# Reading a minibinder interface on aspartate ammonia-lyase

The surface this binder covers on bacterial aspartate ammonia-lyase is a largely nonpolar helical face, bordered by charged side chains and neighbouring loops. The binder is a 64-residue miniprotein with two helices and two strands. Nothing here has been tested at the bench: all structures and binding outcomes are computed.

Target sequence: MLNNIRIEEDLLGTREVPADAYYGVHTLRAIENFYISNSKISDIPEFVRGMVMVKKAAAMANKELQTIPKSIANTIIQACDEVLNNGKCMDQFPVDVYQGGAGTSVNMNTNEVLANIGLELMGHQKGEYQFLNPNDHVNKCQSTNDAYPTGFRIAVYALHRETDRRHQPTGRRLPA

Starting binder: SIFITLFLPPTDNEDDIAKVLAKLIIAAIKYKDTGEGEDEIEELEQELYDLLAESGDYELIFYI

A model of the two together, with the target as the first chain:
Amino acid sequence: MLNNIRIEEDLLGTREVPADAYYGVHTLRAIENFYISNSKISDIPEFVRGMVMVKKAAAMANKELQTIPKSIANTIIQACDEVLNNGKCMDQFPVDVYQGGAGTSVNMNTNEVLANIGLELMGHQKGEYQFLNPNDHVNKCQSTNDAYPTGFRIAVYALHRETDRRHQPTGRRLPA
Amino acid sequence: SIFITLFLPPTDNEDDIAKVLAKLIIAAIKYKDTGEGEDEIEELEQELYDLLAESGDYELIFYI
């Protein structure tokens, strides 16, 4: 078990990652530095599904716009469908829930899991990011200076917030 | 800075949500590049909102 590792490299250097992990070096560094609660993103399946849905839509947009190779976009879409339809890797999101939910660590956790699923679909090994990269490919819509617009907001209504819906104006937008 | 987090329970309309969200991303990029397409964005936002309302609890945040 302890000799069951792969090596990943980032700008901080090389790091040992569990060989069977679908998260990568950025996620590993994040969980080592943040222990705010006993709750992790994997404990909230709807959150994982939501993050993966956004990545699927981004890959579909990148495919249409041809901002990444179509074969790469298709692979990312397939990886997202493995999670959404088959529950693959739902347990691979160990980042703490109180890191702000949509923070950099949660985003990179998602990018790494999807990249590694995609790599295996291509017949490559986890961590071989030269073939499918969490930043350059999965995160493409979020990484280009000119391709991603500054914000719009959609008001969200929770089931628990049905009482709040009676008091919230229809069509209200979140503040800038 | 604005970011959106989506909480998505299992739902029958997930393929439709993905398609509308992809169209919205494309329209938002076009709007940033040209300043045009606000009506299209508003229509897609309403369509996405209607689909997400069928799914139950959700919130969508774009991180910028």
């Amino acid at each position: 078990m302890l000799n069951n590792i792969r090596i990943e490299e980032d700008l901080l250097g090389t790091r040992e990652v569990p060989a069977d992990a679908y998260y990568g070096v950025h996620t590993l560094r994040a969980i080592e530095n943040f222990y705010i609660s006993n709750s992790k993103i994997s404990d909230i399946p709807e959150f994982v599904r939501g993050m993966v849905m956004v990545k699927k839509a981004a890959a579909m947009a990148n495919k249409e716009l041809q901002t990444i190779p179509k074969s790469i976009a298709n692979t990312i879409i397939q990886a997202c469908d493995e999670v959404l339809n088959n529950g693959k890797c739902m347990d691979q999101f160990p980042v703490d829930v109180y890191q702000g939910g949509a923070g950099t660590s949660v985003n990179m956790n998602t990018n790494e899991v999807l990249a590694n699923i995609g790599l295996e679909l291509m017949g490559h090994q986890k961590g071989e990011y030269q073939f499918l990269n969490p930043n350059d490919h999965v995160n493409k819509c979020q990484s280009t200076n000119d391709a991603y617009p500054t914000g719009f907001r959609i008001a969200v209504y929770a089931l628990h917030r049905e009482t709040d819906r009676r008091h919230q104006p229809t069509g209200r937008r979140l503040p800038a | 800075s604005i970011f959106i987090t989506l909480f998505l329970p299992p739902t029958d309309n997930e393929d439709d949500i993905a398609k509308v969200l992809a169209k919205l991303i494309i329209a938002a990029i076009k709007y940033k590049d040209t300043g045009e397409g606000e009506d299209e964005i508003e229509e897609l936002e309403q369509e996405l909102y209607d689909l997400l309302a069928e799914s139950g609890d959700y919130e969508l945040i774009f991180y910028i």

At the outset, the binder's first helix lies along the target from M53 to L65, while its first strand and the following loop run past target E46, F47 and R49. Its second helix and second strand sit near target F152 to V156. Every substitution is in the binder, and each mutant is compared with the baseline, the best design up to that point.

## The strands and the first helix

Q: Is T5A+E59V predicted to strengthen or weaken binding to the target?

A: Neither; predicted binding stays about the same. On the first strand, alanine touches target F47 as threonine did, and on the second, valine takes over glutamate's contact with target V156. The binder shifts and its K32 leaves target P149. Both substitutions remove polar groups beside nonpolar partners, but the pair brings no clear benefit and is not kept.

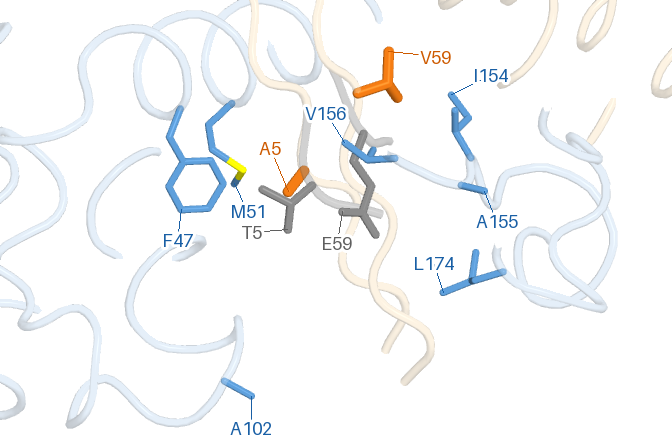
T5A+E59V near target F47 and V156, with old side chains in gray, new ones in orange and target residues in blue. Each close-up shows one of several predicted models, with close polar atoms joined by dashes; the text goes by what most predictions agree on, which may be fewer bonds.

Q: How does A18E+D33Y alter the modelled interaction?

A: It is greatly diminished, and no reliable bound arrangement emerges. Binder A18, in the first helix, rests against target K56, whereas binder D33 has no lasting contact. Glutamate might seem a good partner for lysine, but it needs much more room than alanine. Crowding is plausible, although this mutant cannot separate the two substitutions. Both are dropped.

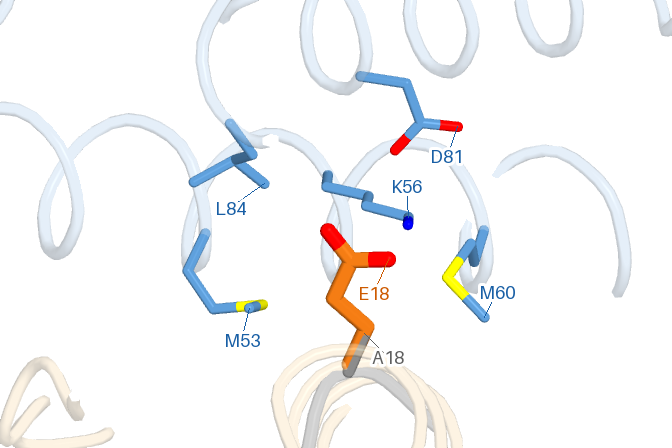
A18E beside target M53, K56 and M60.

Q: What is the expected affinity change for A22I?

A: A large decrease. One turn further along the helix, binder A22 fits against target A57 and M60; with isoleucine, the complex has no dependable placement. A branched side chain probably holds the helices apart where a methyl group lets them meet closely. Alanine stays.

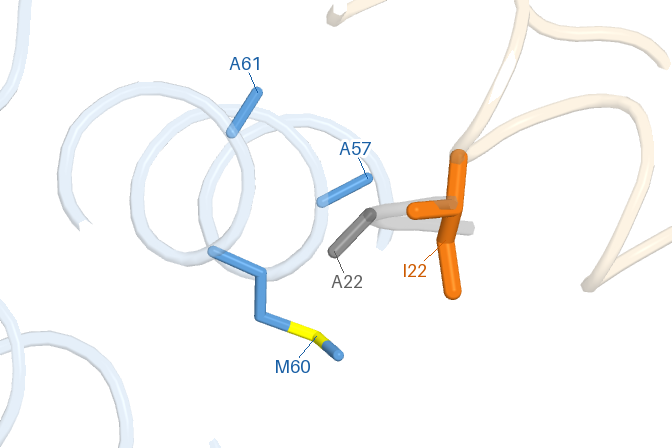
A22I facing target A57, M60 and A61.

Q: Does L21M leave predicted binding intact?

A: Yes, essentially untouched. Binder L21 lies on target V54 and A57, in the middle of the helical face. Methionine preserves these contacts and reaches target M53 too, while the binder moves and its K32 loses target P149. A flexible nonpolar chain of similar size seems an adequate substitute, but the baseline keeps leucine.

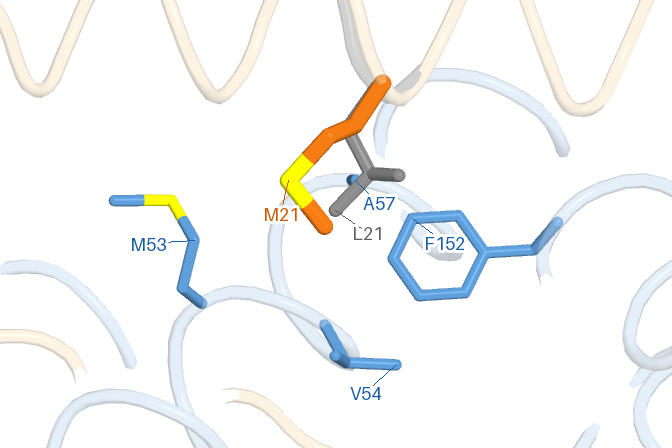
L21M among target M53, V54, A57 and F152.

## The loop after the first strand

Q: After L8K, how well is the binder expected to bind?

A: Probably far less well than before. Binder L8 hydrogen-bonds through its backbone to the backbone of target E46 and to target R49, and it nestles against target R49 and M53. The lysine mutant has no trustworthy docked structure. Lysine could make the same backbone bonds, so the likelier trouble is a positive charge replacing a nonpolar group next to an arginine. Leucine is retained.

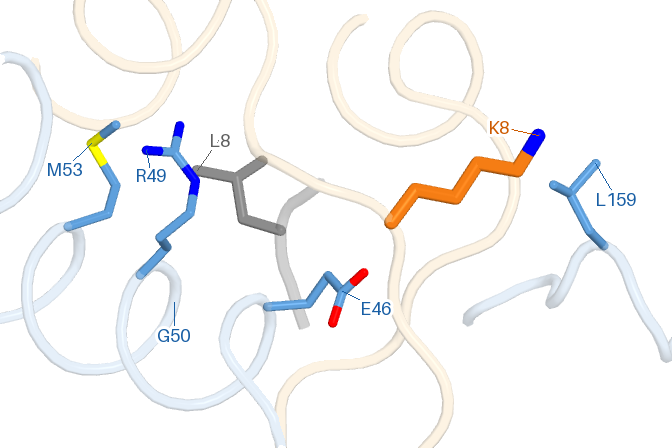
L8K near target E46, R49, G50 and M53.

## The second helix and second strand

Q: Is the predicted effect of E45M on affinity enhancing, neutral or detrimental?

A: Enhancing. In the second helix, glutamate lies against target F152; methionine instead meets target V156 as the binder repositions. Binder S1 and F3 gain contacts with target S143 and A147, while binder L24 and K32 lose target F152 and P149. Removing a charge from nonpolar surroundings is a reasonable explanation, though the wider rearrangement may contribute. E45M enters the baseline.

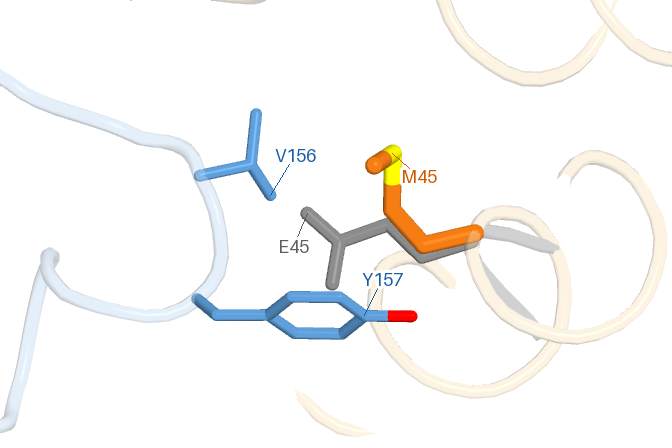
E45M beside target V156 and Y157.

Q: Is E59Y predicted to strengthen or weaken binding?

A: Neither; the prediction barely changes. In the new baseline, this second-strand position has no persistent target contact, and tyrosine finds none either. A shift separates binder F3 from target A147. An aromatic ring apparently adds little without a surface to cover, and the baseline remains E45M alone.

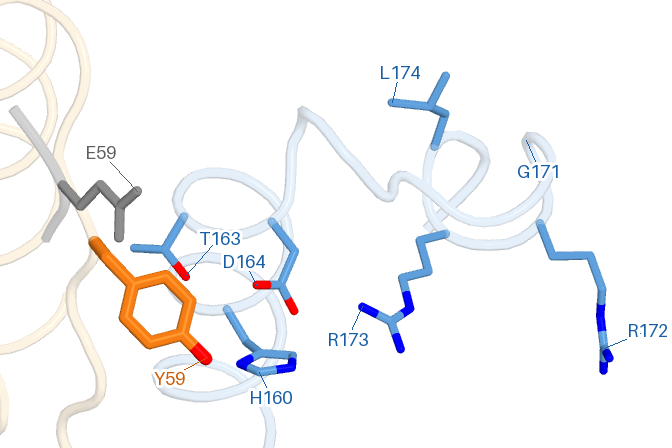
E59Y with target H160, T163, R172 and R173 nearby.

Q: How does Y49E alter the modelled interaction?

A: It leaves its strength about the same. Binder Y49, in the second helix, now touches target Y157, and glutamate exchanges that for a salt bridge with target R161. The accompanying movement brings binder D15 near the similarly charged target D81. The new ion pair may simply offset the lost aromatic contact and the added repulsion. Tyrosine stays.

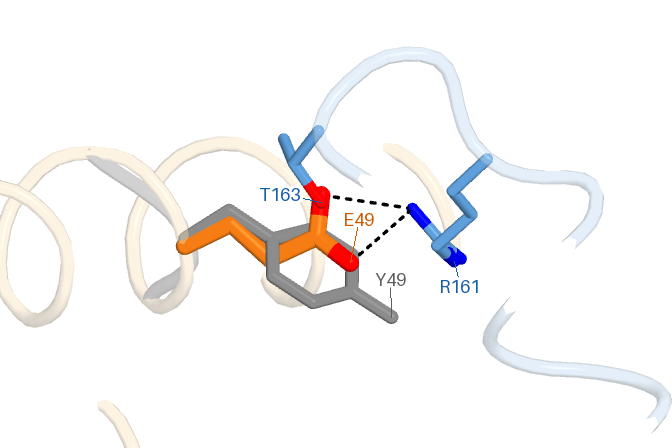
Y49E near target R161 and T163.

## The start of the first helix

Q: What is the expected affinity change for E14S?

A: An increase. Binder E14 forms a salt bridge with target R49 in the starting design, but in the present baseline it only leans on target M53. Serine makes a hydrogen bond to target N85 instead. The binder moves, its S1 and F3 lose their contacts, and its D15 approaches target D81. A short polar group with a partner plausibly suits this spot better than an unpaired charge. E14S joins E45M in the baseline.

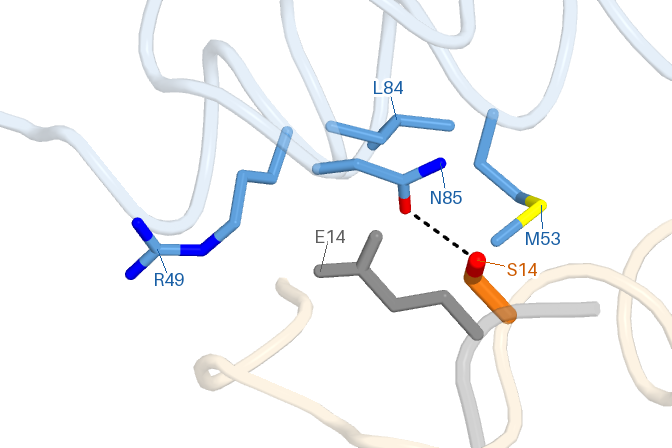
E14S among target R49, M53, L84 and N85.

## The strands at the margin

Q: Does F3H+E59Y leave predicted binding intact?

A: Yes, and it improves it. Binder F3, on the first strand, only grazes target N145, and histidine has no stable contact. Position 59 has none before or after. The binder settles differently, bringing its Y58 against target R165, but the substituted residues' own contacts do not explain the gain. E59Y made little difference on an earlier baseline, which hints at F3H without establishing it. Both are carried forward.

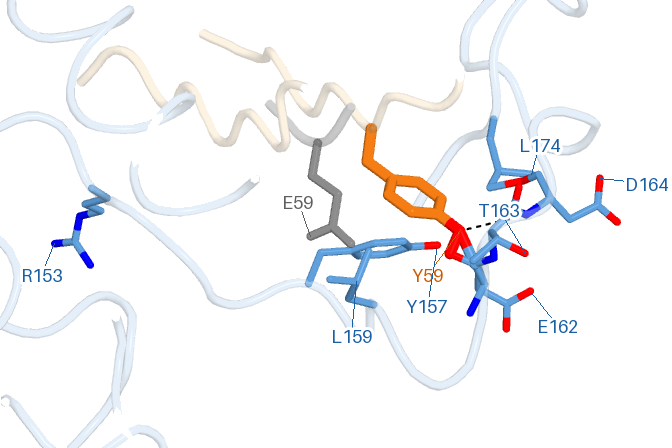
E59Y, one of the two substitutions, near target Y157, L159, E162 and T163.

## Along the face of the first helix

Q: After L21E, how well is the binder expected to bind?

A: Probably much less well. Leucine still covers target V54 and A57, and with glutamate the binder has no convincing position on the target. Neither target side chain can compensate a carboxylate for losing its water, so burial is likely to be costly. The substitution is discarded.

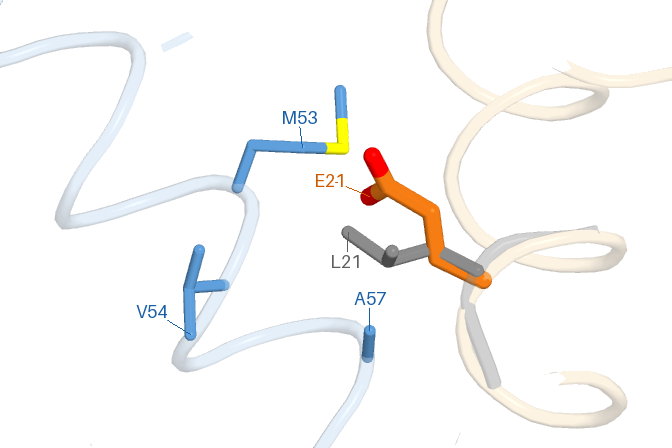
L21E facing target M53, V54 and A57.

Q: Is the predicted effect of I26L enhancing, neutral or detrimental?

A: Neutral. Further along the helix, both isomers touch target A61, E64 and L65. As the binder adjusts, its I2 meets target S143, its I4 forms a backbone hydrogen bond with target T144, and its A22 regains target M60, while its Y58 leaves target R165. This site seems to accept either branching pattern, and the extra contacts yield no net advantage. Isoleucine stays.

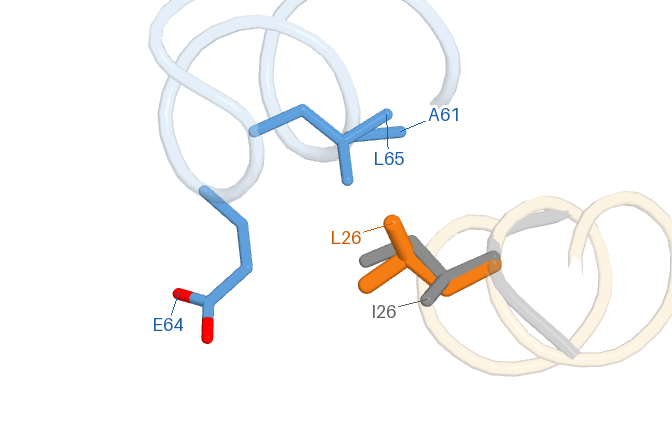
I26L against target A61, E64 and L65.

Q: Is L21A predicted to strengthen or weaken binding?

A: It is predicted to weaken it sharply, leaving no well-defined complex. Alanine is nonpolar and favors helices, but it probably cannot fill the space that leucine occupies over target V54 and A57. Avoiding charge is apparently not enough here; volume matters too. The baseline is unchanged.

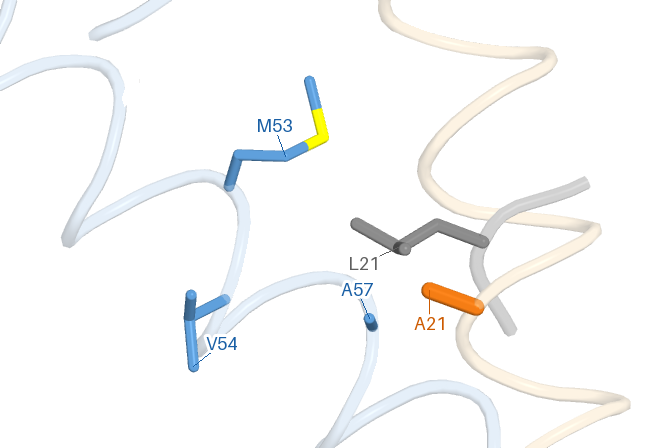
L21A opposite target M53, V54 and A57.

Q: How does L21K alter the modelled interaction?

A: It is severely diminished. Leucine's fit against target V54 and A57 gives way to an uncertain placement of the whole binder. Lysine is long and flexible like the tolerated methionine, which suggests that its charged tip is the problem. Since glutamate also fares badly, neither sign of charge seems to suit the patch. Leucine stays.

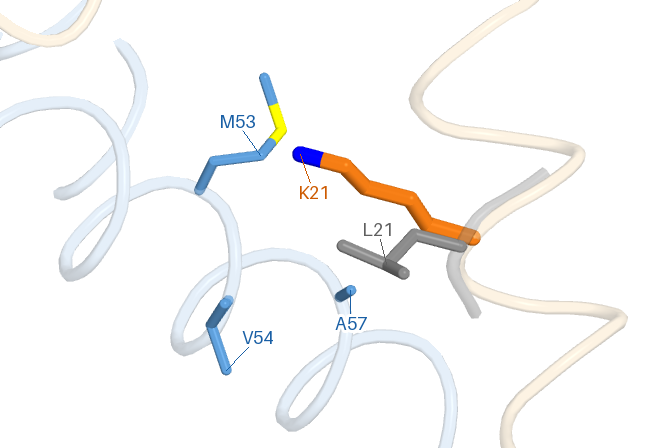
L21K near target M53, V54 and A57.

Q: What is the expected affinity change for A18H?

A: A steep decrease. Alanine sits against target K56, and the histidine mutant cannot be placed with any assurance. This time position 18 changes alone, so the loss belongs to it. A shortage of room would account for both this ring and the earlier glutamate, although D33Y may also have mattered there. Alanine is retained.

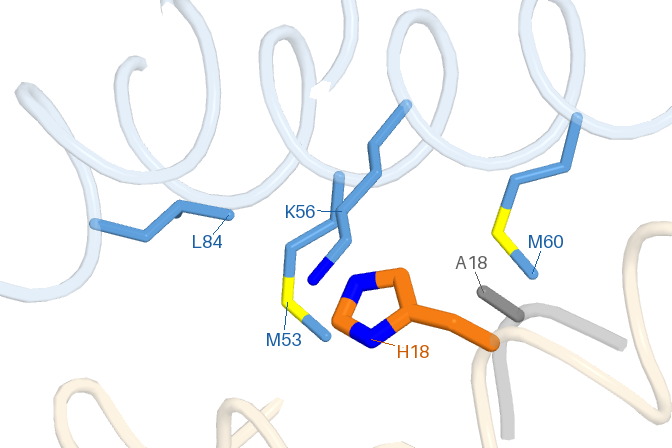
A18H beside target M53, K56, M60 and L84.

## The loop before the second strand

Q: Does D57N leave predicted binding intact?

A: Yes, much as it was. Binder D57 only brushes target T163 and R165, and asparagine makes no enduring contact. With the shift, binder A22 picks up target M60 and binder Y58 loses target R165. The negative charge seems to contribute little, despite the nearby arginine. D57N is not adopted.

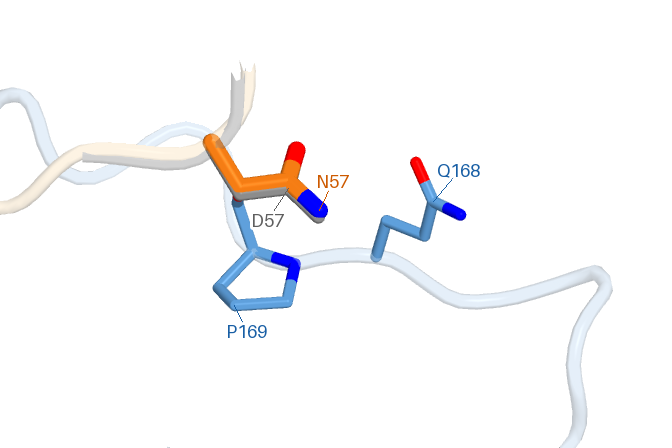
D57N with target Q168 and P169.

## The central patch and the second strand

Q: After L21N, how well is the binder expected to bind?

A: Probably far worse than before. Leucine's contacts with target V54 and A57 are replaced by no credible bound structure. Asparagine is uncharged and roughly leucine's shape, but its amide needs hydrogen-bond partners that these side chains cannot offer, and it is less suited to a helix. Together, the mutants at position 21 suggest a need for both bulk and nonpolar character. Leucine remains.

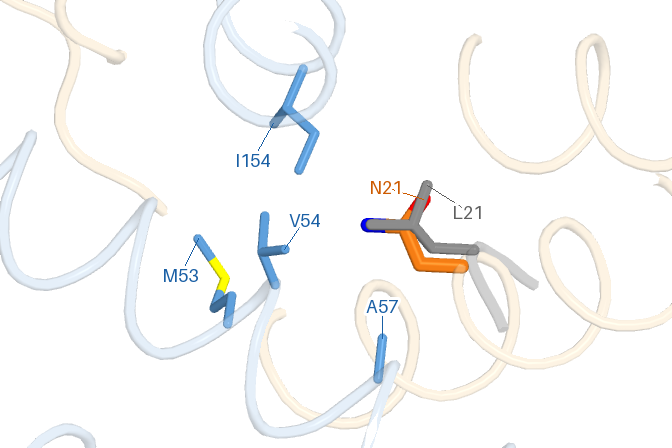
L21N among target M53, V54, A57 and I154.

Q: Is the predicted effect of Y59E enhancing, neutral or detrimental?

A: Neutral. Tyrosine has no consistent target contact, while the restored glutamate touches target L159 and a shift returns binder A22 to target M60. This mutant undoes half of F3H+E59Y without an evident cost, pointing to F3H as the more likely source of that gain, by a route the contacts do not reveal. The baseline keeps Y59.

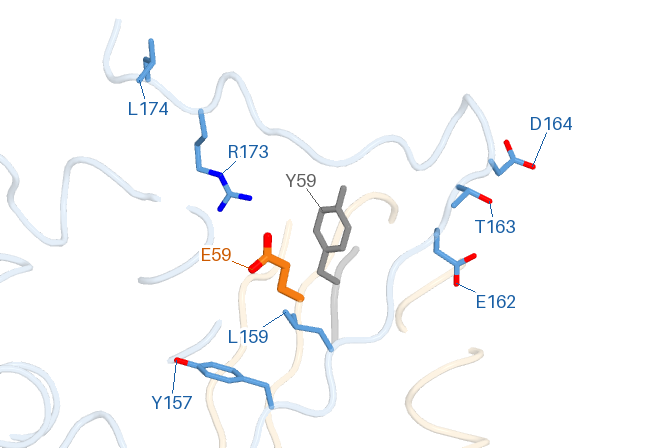
Y59E near target Y157, L159, E162 and R173.

## What this surface asks of a binder

The best design carries F3H+E14S+E45M+E59Y. It is predicted to bind far better than the starting design, and its interface is modelled with confidence.

Final binder: SIHITLFLPPTDNSDDIAKVLAKLIIAAIKYKDTGEGEDEIEELMQELYDLLAESGDYYLIFYI

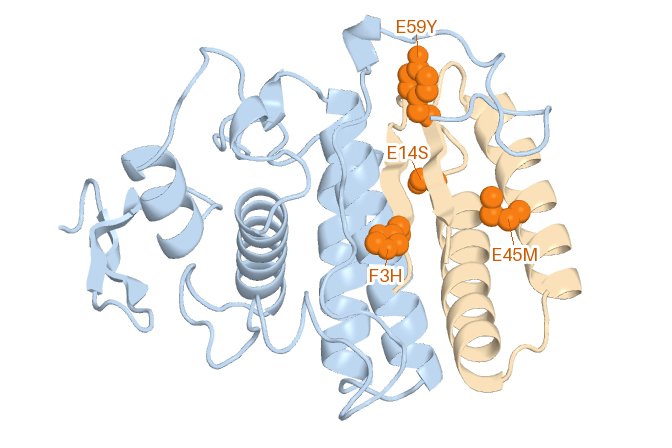
The whole final complex, with the target in pale blue, the binder in pale orange and side chains that differ from the start as orange spheres.

The predictions favor a close, nonpolar fit between the binder's first helix and the target's helical face. Binder position 21 needs a sizeable hydrophobic side chain, leucine or methionine, over target V54 and A57. Positions 18 and 22 do best as alanine against target K56 and A57, while position 26 accepts isoleucine or leucine near target A61 and L65. In the preceding loop, L8 supplies backbone hydrogen bonds and nonpolar cover at target E46, R49 and M53. Binder L6, F7, I17 and I25 extend this surface, though none is varied here.

Around that core, the predictions favor serine at binder position 14, within reach of target N85, and methionine over glutamate at position 45, although M45 is not among the final design's main contacts. Histidine at position 3 is tentatively preferred, and positions 49, 57 and 59 tolerate the alternatives tried. The changes to avoid are added bulk at 18 or 22, a positive charge at 8, and a small, polar or charged side chain at 21.